# Side-chain swaps in a nanobody against an Rrf2 family regulator

Our target was an Rrf2 family transcriptional regulator from Bdellovibrio.

Target sequence: MLDQRFAASVHIMTLLAYHAGELMTSEKLAESIRTNPTVVRRLLAKLVDAGLVESFKGKAGGVRIAKTAKEVSLKDIYKAVSDKALVNCRESEPQKLCKVSCSISKLFSEVADGMEASSMSYLSKVKLSDITSKV

Starting nanobody, numbered sequentially along its chain: QVQLQESGGGLVQPGGSLRLSCAASGFTFERYALSWVRQAPGEGREWVSNIIGYSGYPYYADSVKGRFTIARDNVKNTLYLLMDSLKSDDTAVYYCARPGGGAEYGGGAYWGQGTQVTVSS

Nothing was measured in a lab: every structure and every outcome here is a computational prediction.

## 1. Ile52Leu

In this binder, Ile52Leu was predicted to reduce binding sharply. The binder's Ile52 sat in CDR2, resting against the target's Leu52 and Asp76. Leucine is just as large and about as greasy, with its branch one carbon farther from the backbone, yet the variant could not be placed reliably on the target. That left us no new contacts to explain the drop. The starting design remained the reference, meaning the best design so far.

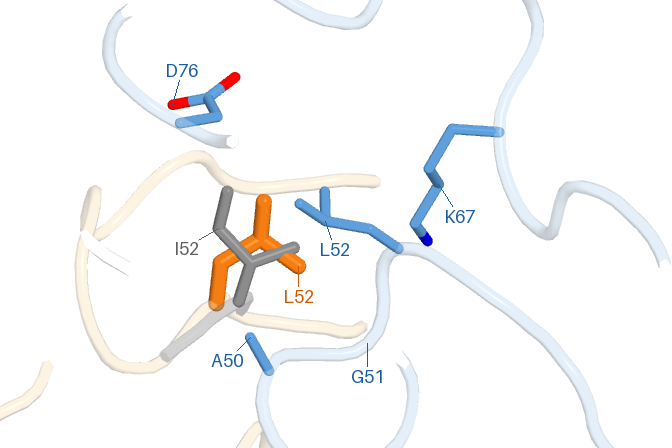
Ile52Leu laid onto the earlier design's pose, with the old side chain in gray, the new one in orange, and target residues including Gly51, Leu52 and Asp76 in blue. Here and below, any dashes link polar atoms that lie close in one sampled model; the text counts only contacts that most of the models share.

## 2. Tyr57Ser

The Tyr57Ser form of the binder was predicted to grip the target far more tightly. At this CDR2 position, tyrosine had made no consistent contact. Serine formed a hydrogen bond to the target's Asp76, which already had the binder's Ser55 as a partner. Over in CDR3, the backbone of Gly102 also gained a hydrogen bond to the target's Asp49.

Both side chains carry a hydroxyl, so why the difference? Plausibly the short one held it within reach of the carboxylate, where the long ring could not. This variant became the reference.

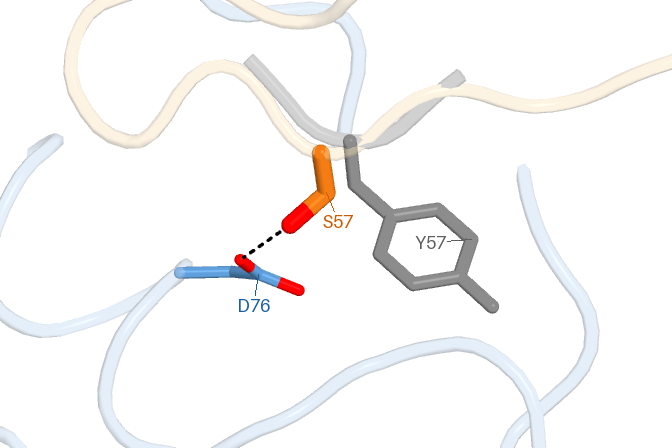
Tyr57Ser beside the target's Asp76.

## 3. Pro99Lys

The predicted effect of Pro99Lys on binding was strongly detrimental. Pro99, in CDR3, only grazed the target's Val48 and Asp49, but with lysine there, no dependable bound arrangement emerged. Proline restricts the backbone, so it may have mattered more for the shape of the loop than for direct contact. The reference kept its proline.

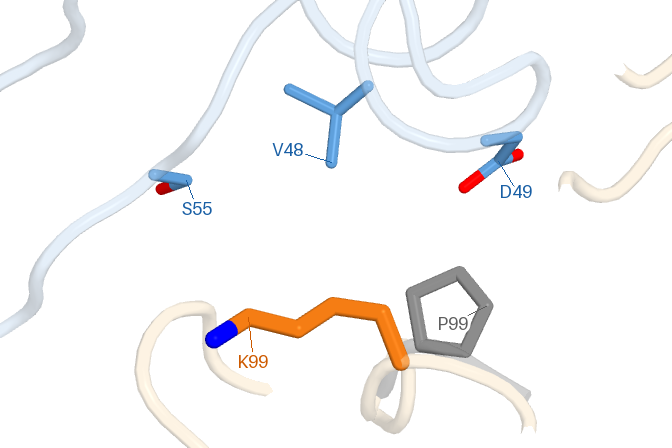
Pro99Lys laid onto the earlier pose, with the target's Val48, Asp49 and Ser55.

## 4. Ser55Arg

For Ser55Arg, the computed binding outlook was strongly negative. The binder's Ser55, in CDR2, had hydrogen-bonded to the target's Asp76 and nestled against both that residue and Lys79. You might expect arginine to pair with the aspartate, but the modelled complex was too uncertain to show any such pairing. Perhaps the long, positive side chain lacked room or was repelled by the target's Lys79. The swap was dropped.

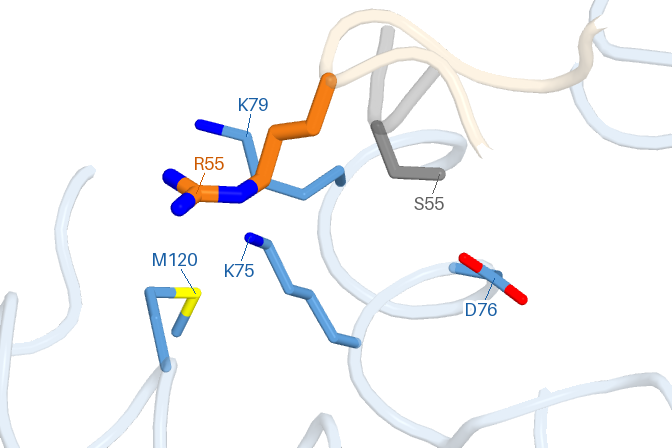
Ser55Arg laid onto the earlier pose, with the target's Lys75, Asp76 and Lys79.

## 5. Ile52Leu/Ala103Tyr

Due to Ile52Leu/Ala103Tyr, the predicted interaction was reinforced. In CDR3, Ala103 had offered only a backbone hydrogen bond to the target's Ser55. Tyrosine kept that bond, added hydrogen bonds to the side chain and backbone of the target's Ser26, and lay against the target's Ser26, Arg41, Leu44, Ala45 and Val63. Such a patch suits tyrosine, with nonpolar surface for the ring and a polar partner for the hydroxyl.

In CDR2, the reference's Ile52 had leaned on the target's Asp76 alone, whereas leucine also reached the target's Gly51 and Leu52. Meanwhile, the binder's Tyr54 lost touch with the target's Ala80.

It is tempting to credit the tyrosine, since Ile52Leu alone had fared badly. But that was before Ser57 came in, so we cannot divide the credit. Both swaps went forward, alongside Ser57, in the new reference.

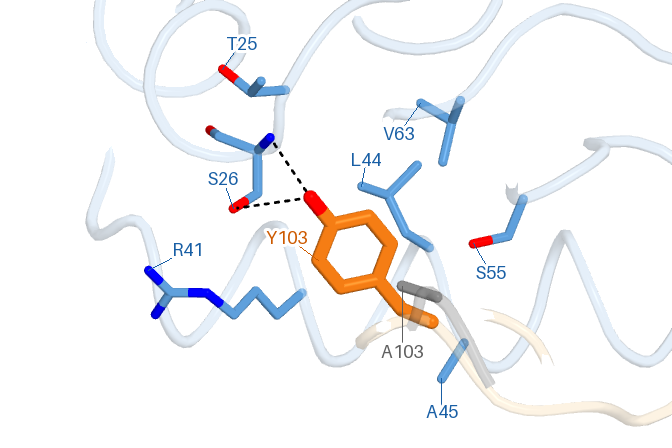
Ala103Tyr with the target's Ser26, Arg41, Leu44, Ala45, Ser55 and Val63.

## 6. Tyr32Lys/Ser55Tyr

Predicted affinity for Tyr32Lys/Ser55Tyr was severely compromised. Tyr32, in CDR1, had rested on the target's Asp49, while the binder's Ser55 had bonded to the target's Asp76. The variant found no convincing placement, so we have no evidence that lysine formed a salt bridge with Asp49. Losing a ring in one loop or crowding a ring into the other could have been responsible. Neither swap was kept.

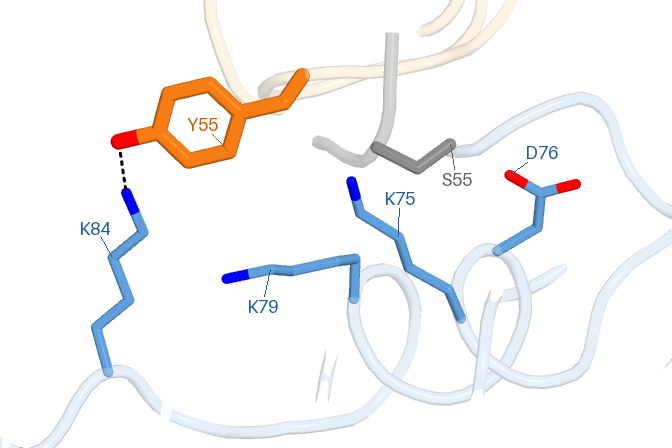
Ser55Tyr with the target's Lys75, Asp76, Lys79 and Lys84.

## 7. Arg31Thr/Tyr54Ile

In this binder, Arg31Thr/Tyr54Ile was expected to reduce binding greatly. Arg31, in CDR1, had formed a salt bridge with the target's Asp49, and Tyr54, in CDR2, had lain against the target's Lys79. Threonine cannot supply the charge, and isoleucine lacks the flat face that a ring offers a lysine. Either loss might have mattered, but the variant's position on the target was unresolved. The reference stood.

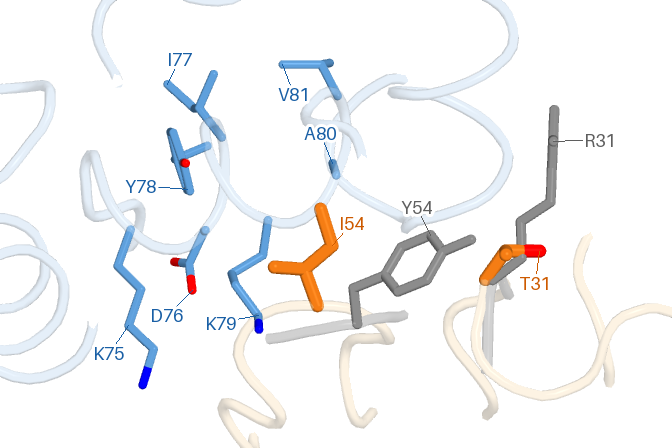
Arg31Thr/Tyr54Ile laid onto the earlier pose, with the target's Lys75 through Val81.

## 8. Gly53Phe

The Gly53Phe form was modelled as gripping the target far less tightly. Gly53, in CDR2, had made a hydrogen bond with the target's Ala50, backbone to backbone. When main chains approach that closely, there may be little space for a phenyl ring. This is an inference, since the variant gave no trustworthy complex to inspect. Glycine stayed.

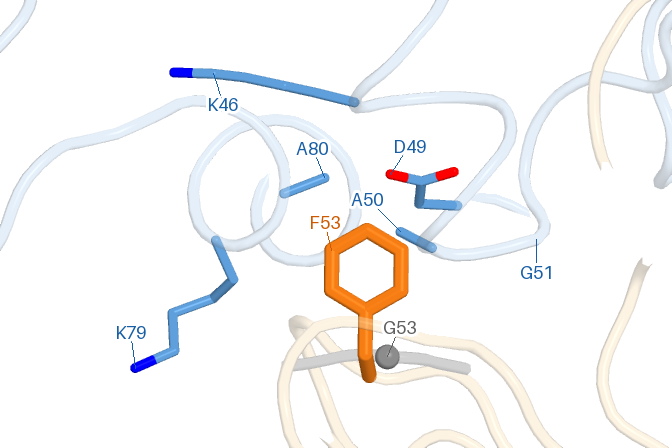
Gly53Phe laid onto the earlier pose, with the target's Asp49, Ala50, Gly51, Lys79 and Ala80.

## 9. Gly106Gln

The computed effect of Gly106Gln on binding was highly detrimental. Gly106, in CDR3, merely brushed the target's Ser55 and Lys57, and the glutamine variant could not be positioned with any certainty. The contacts do not explain so large a change, although glycine may have allowed a backbone bend that other residues resist. The swap was set aside.

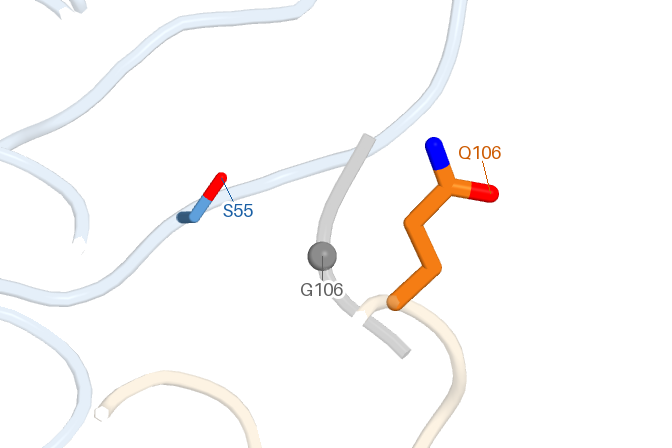
Gly106Gln laid onto the earlier pose, with the target's Ser55.

## 10. Pro99Trp/Gly101Tyr

For Pro99Trp/Gly101Tyr, the predicted binding outlook was very poor. Both original CDR3 residues made only glancing contact with the target's Val48 and Asp49. Large aromatics could in principle bury more surface, but no credible binding mode appeared. Replacing a proline and a glycine together may have reshaped the loop, or the rings may simply not have fitted. The reference was unchanged.

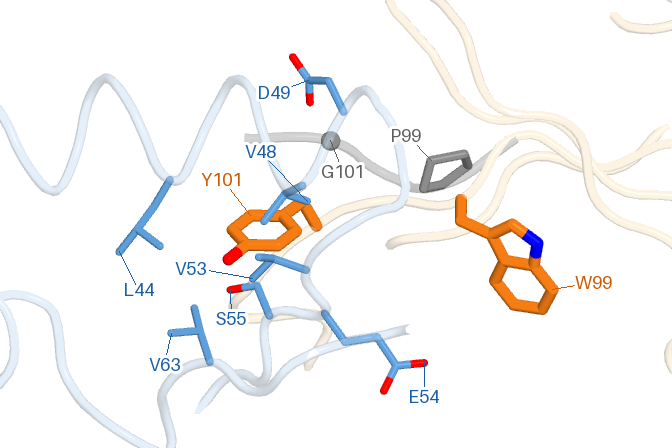
Pro99Trp/Gly101Tyr laid onto the earlier pose, with the target's Leu44, Val48, Asp49, Ser55 and Val63.

## 11. Tyr103Gly

Due to Tyr103Gly, the modelled interaction was badly undermined. Here we have position 103 changed on its own. Glycine removed the hydroxyl that could bond to the target's Ser26, along with the ring that had covered the target's Arg41, Leu44, Ala45 and Val63, and the binder no longer had a well-defined placement. This suggests that the reference depended heavily on that side chain, though a floppier CDR3 may have contributed. Tyr103 was retained.

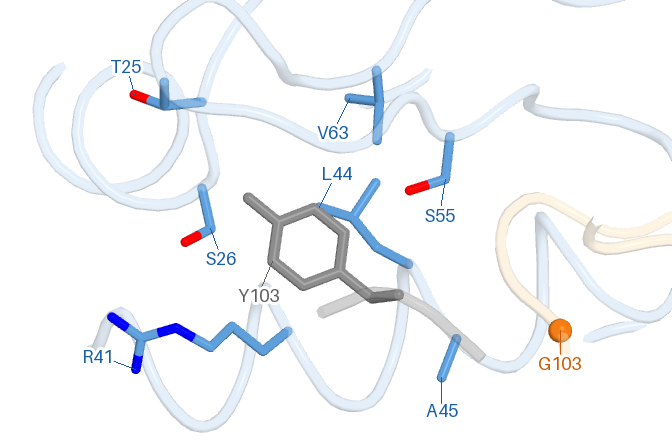
Tyr103Gly laid onto the earlier pose, with the target's Ser26, Arg41, Leu44, Ala45 and Val63.

## 12. Gly100Ser/Tyr103Gly

Expected affinity for Gly100Ser/Tyr103Gly was heavily compromised. This time we could read the new contacts in CDR3. Gly100 had had no regular partner, and serine there just skimmed the target's Val48, Asp49 and Ser55. Gly103 held none of the tyrosine's contacts, not even its backbone hydrogen bond, and neighboring Gly102 lost its backbone bond to the target's Asp49. The serine's faint contacts apparently could not make up for a loosened loop, and neither swap went forward.

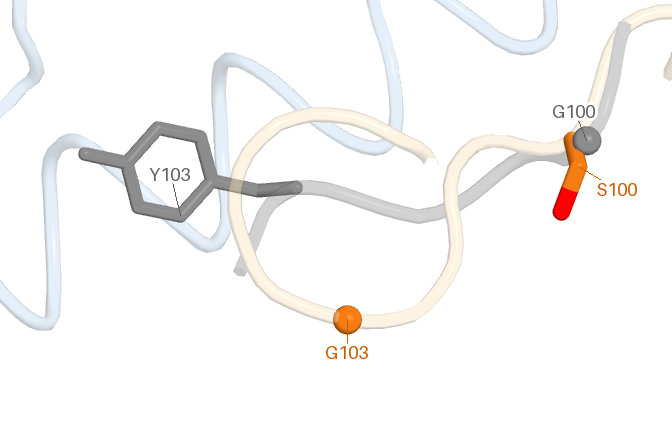
Gly100Ser/Tyr103Gly with the old binder laid onto the new pose, where no target residue is close enough to be drawn.

## 13. Arg31Lys

In this binder, Arg31Lys was predicted to reduce binding steeply. Arg31 had both pressed against the target's Asp49 and formed a salt bridge with it. Lysine preserved the positive charge in CDR1, yet gave no reliable complex. Charge alone therefore seemed insufficient: arginine reaches farther, and its flat guanidinium group can engage both oxygens of a carboxylate. The reference kept arginine.

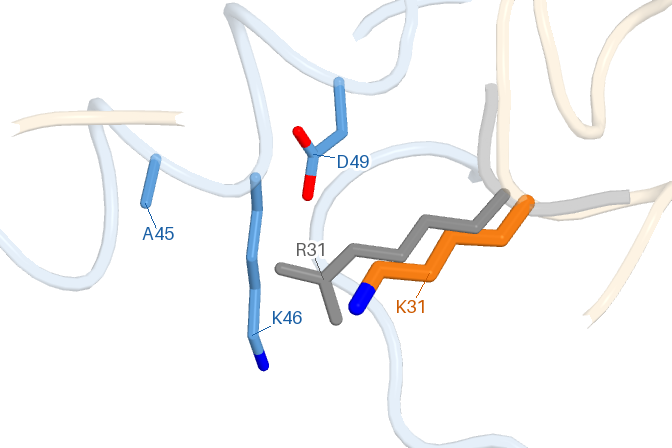
Arg31Lys with the target's Ala45, Lys46 and Asp49.

## 14. Arg31Leu/Gly102Phe

The Arg31Leu/Gly102Phe form was computed to hold the target much less tightly. Notice that both original residues converged on the target's Asp49, Arg31 from CDR1 through its salt bridge and Gly102 from CDR3 through its backbone. Leucine cannot form that bridge, and phenylalanine might have pushed the backbone away. With both changed and the bound geometry uncertain, we cannot assign the blame. Both swaps were discarded.

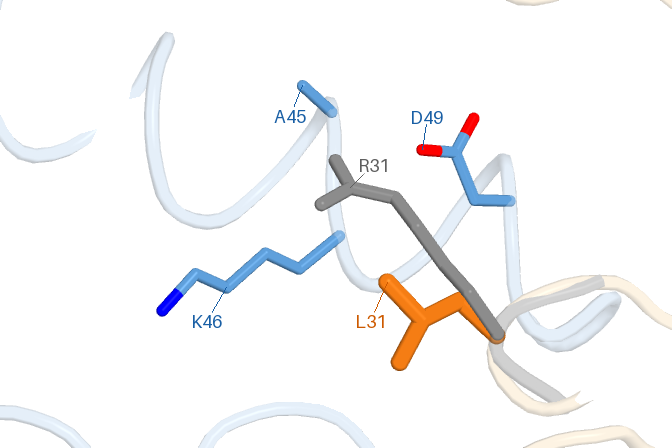
Arg31Leu laid onto the earlier pose, with the target's Ala45, Lys46 and Asp49.

## 15. Tyr103Phe/Tyr105Val

The modelled effect of Tyr103Phe/Tyr105Val on binding was strongly unfavorable. Phenylalanine kept the ring at position 103 but had no hydroxyl to offer the target's Ser26. Farther along CDR3, valine replaced a ring that had rested on the target's Lys57. The variant settled into no clear orientation. The hydroxyl of Tyr103 may well have been important, but losing Tyr105 could equally explain the result. Both tyrosines stayed.

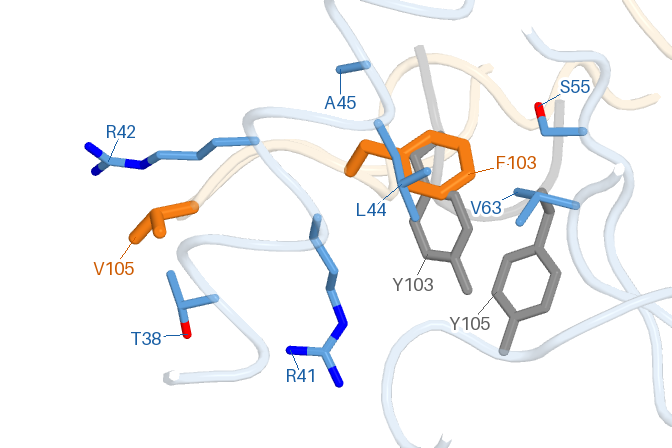
Tyr103Phe/Tyr105Val with the target's Arg41, Leu44, Ala45, Ser55 and Val63.

## 16. Gly106Asp

For Gly106Asp, the computed binding outlook was deeply negative. Gly106 had sat at the fringe of the target's Ser55 and Lys57, so you could imagine an aspartate pairing with that lysine. No dependable structure supported the idea. Since neutral glutamine had also fared badly here, the likelier reading is that CDR3 needed glycine's small size or backbone freedom. The reference held.

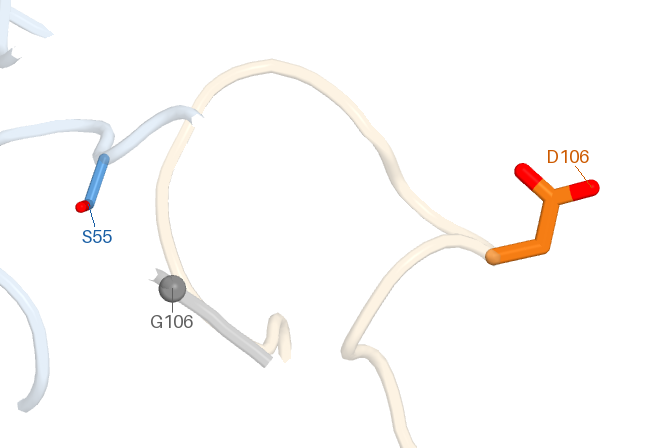
Gly106Asp laid onto the earlier pose, with the target's Ser55.

## 17. Ser55Lys

Due to Ser55Lys, the predicted interaction was severely undermined. The binder's serine had bonded to the target's Asp76 and touched its Lys79, whereas lysine found no lasting partner. The binder's Tyr54 regained contact with the target's Ala80, but over in CDR1, Arg31 lost both its packing and its salt bridge with the target's Asp49. A larger residue in CDR2 may thus have shifted the whole binder, which would also fit the poor showing of the variants carrying arginine or tyrosine here. Serine remained.

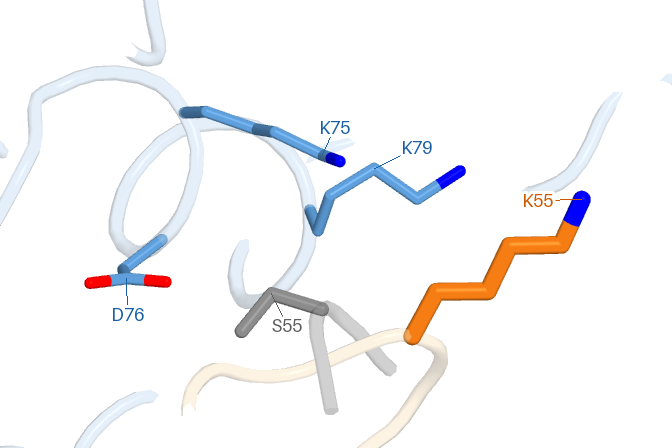
Ser55Lys with the target's Lys75, Asp76 and Lys79.

## What the predictions favored

The best design overall was variant 5, carrying Ile52Leu/Tyr57Ser/Ala103Tyr relative to the start. Its predicted binding was far better than that of the starting nanobody, although confidence in its modelled interface was only moderate.

Final sequence: QVQLQESGGGLVQPGGSLRLSCAASGFTFERYALSWVRQAPGEGREWVSNILGYSGSPYYADSVKGRFTIARDNVKNTLYLLMDSLKSDDTAVYYCARPGGGYEYGGGAYWGQGTQVTVSS

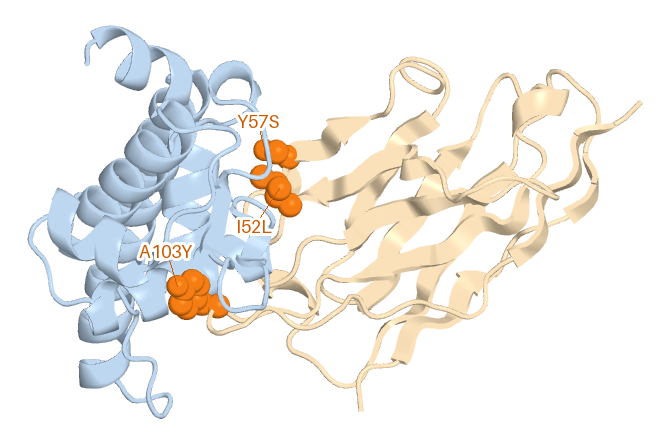
The whole final complex, with the target in pale blue, the binder in pale orange, and the side chains that differ from the start as orange spheres.

So what did this target want from a binder? Around the target's Asp49 and Ala50, the predictions favored arginine at binder position 31, supported by the ring of Tyr32 and by backbone hydrogen bonds from Ala33, Gly53 and Gly102.

At the target's Asp76, they favored small hydroxyl side chains, the binder's Ser55 and Ser57, beside an aliphatic residue at 52. Leucine served there in the company of Ser57 and Tyr103, but not in the starting design. Nearby, the binder's Asn50 and Tyr59 engaged the target's Lys67, with Tyr59 also reaching its Glu71, though neither binder position was varied.

On the target's patch of Ser26, Arg41, Leu44, Ala45 and Val63, they favored tyrosine at binder position 103, offering both a ring and a hydroxyl. The binder's Tyr54 and Tyr105 lay against target lysines, but were only ever swapped along with other residues, so their individual worth remained open.

As for what to avoid, the predictions went against long or bulky side chains at binder position 55, even positive ones next to an aspartate, and against lysine as a stand-in for Arg31. They also favored leaving the binder's Gly53, Pro99 and Gly106 alone, probably because these residues let the loops take their shape and approach the target closely.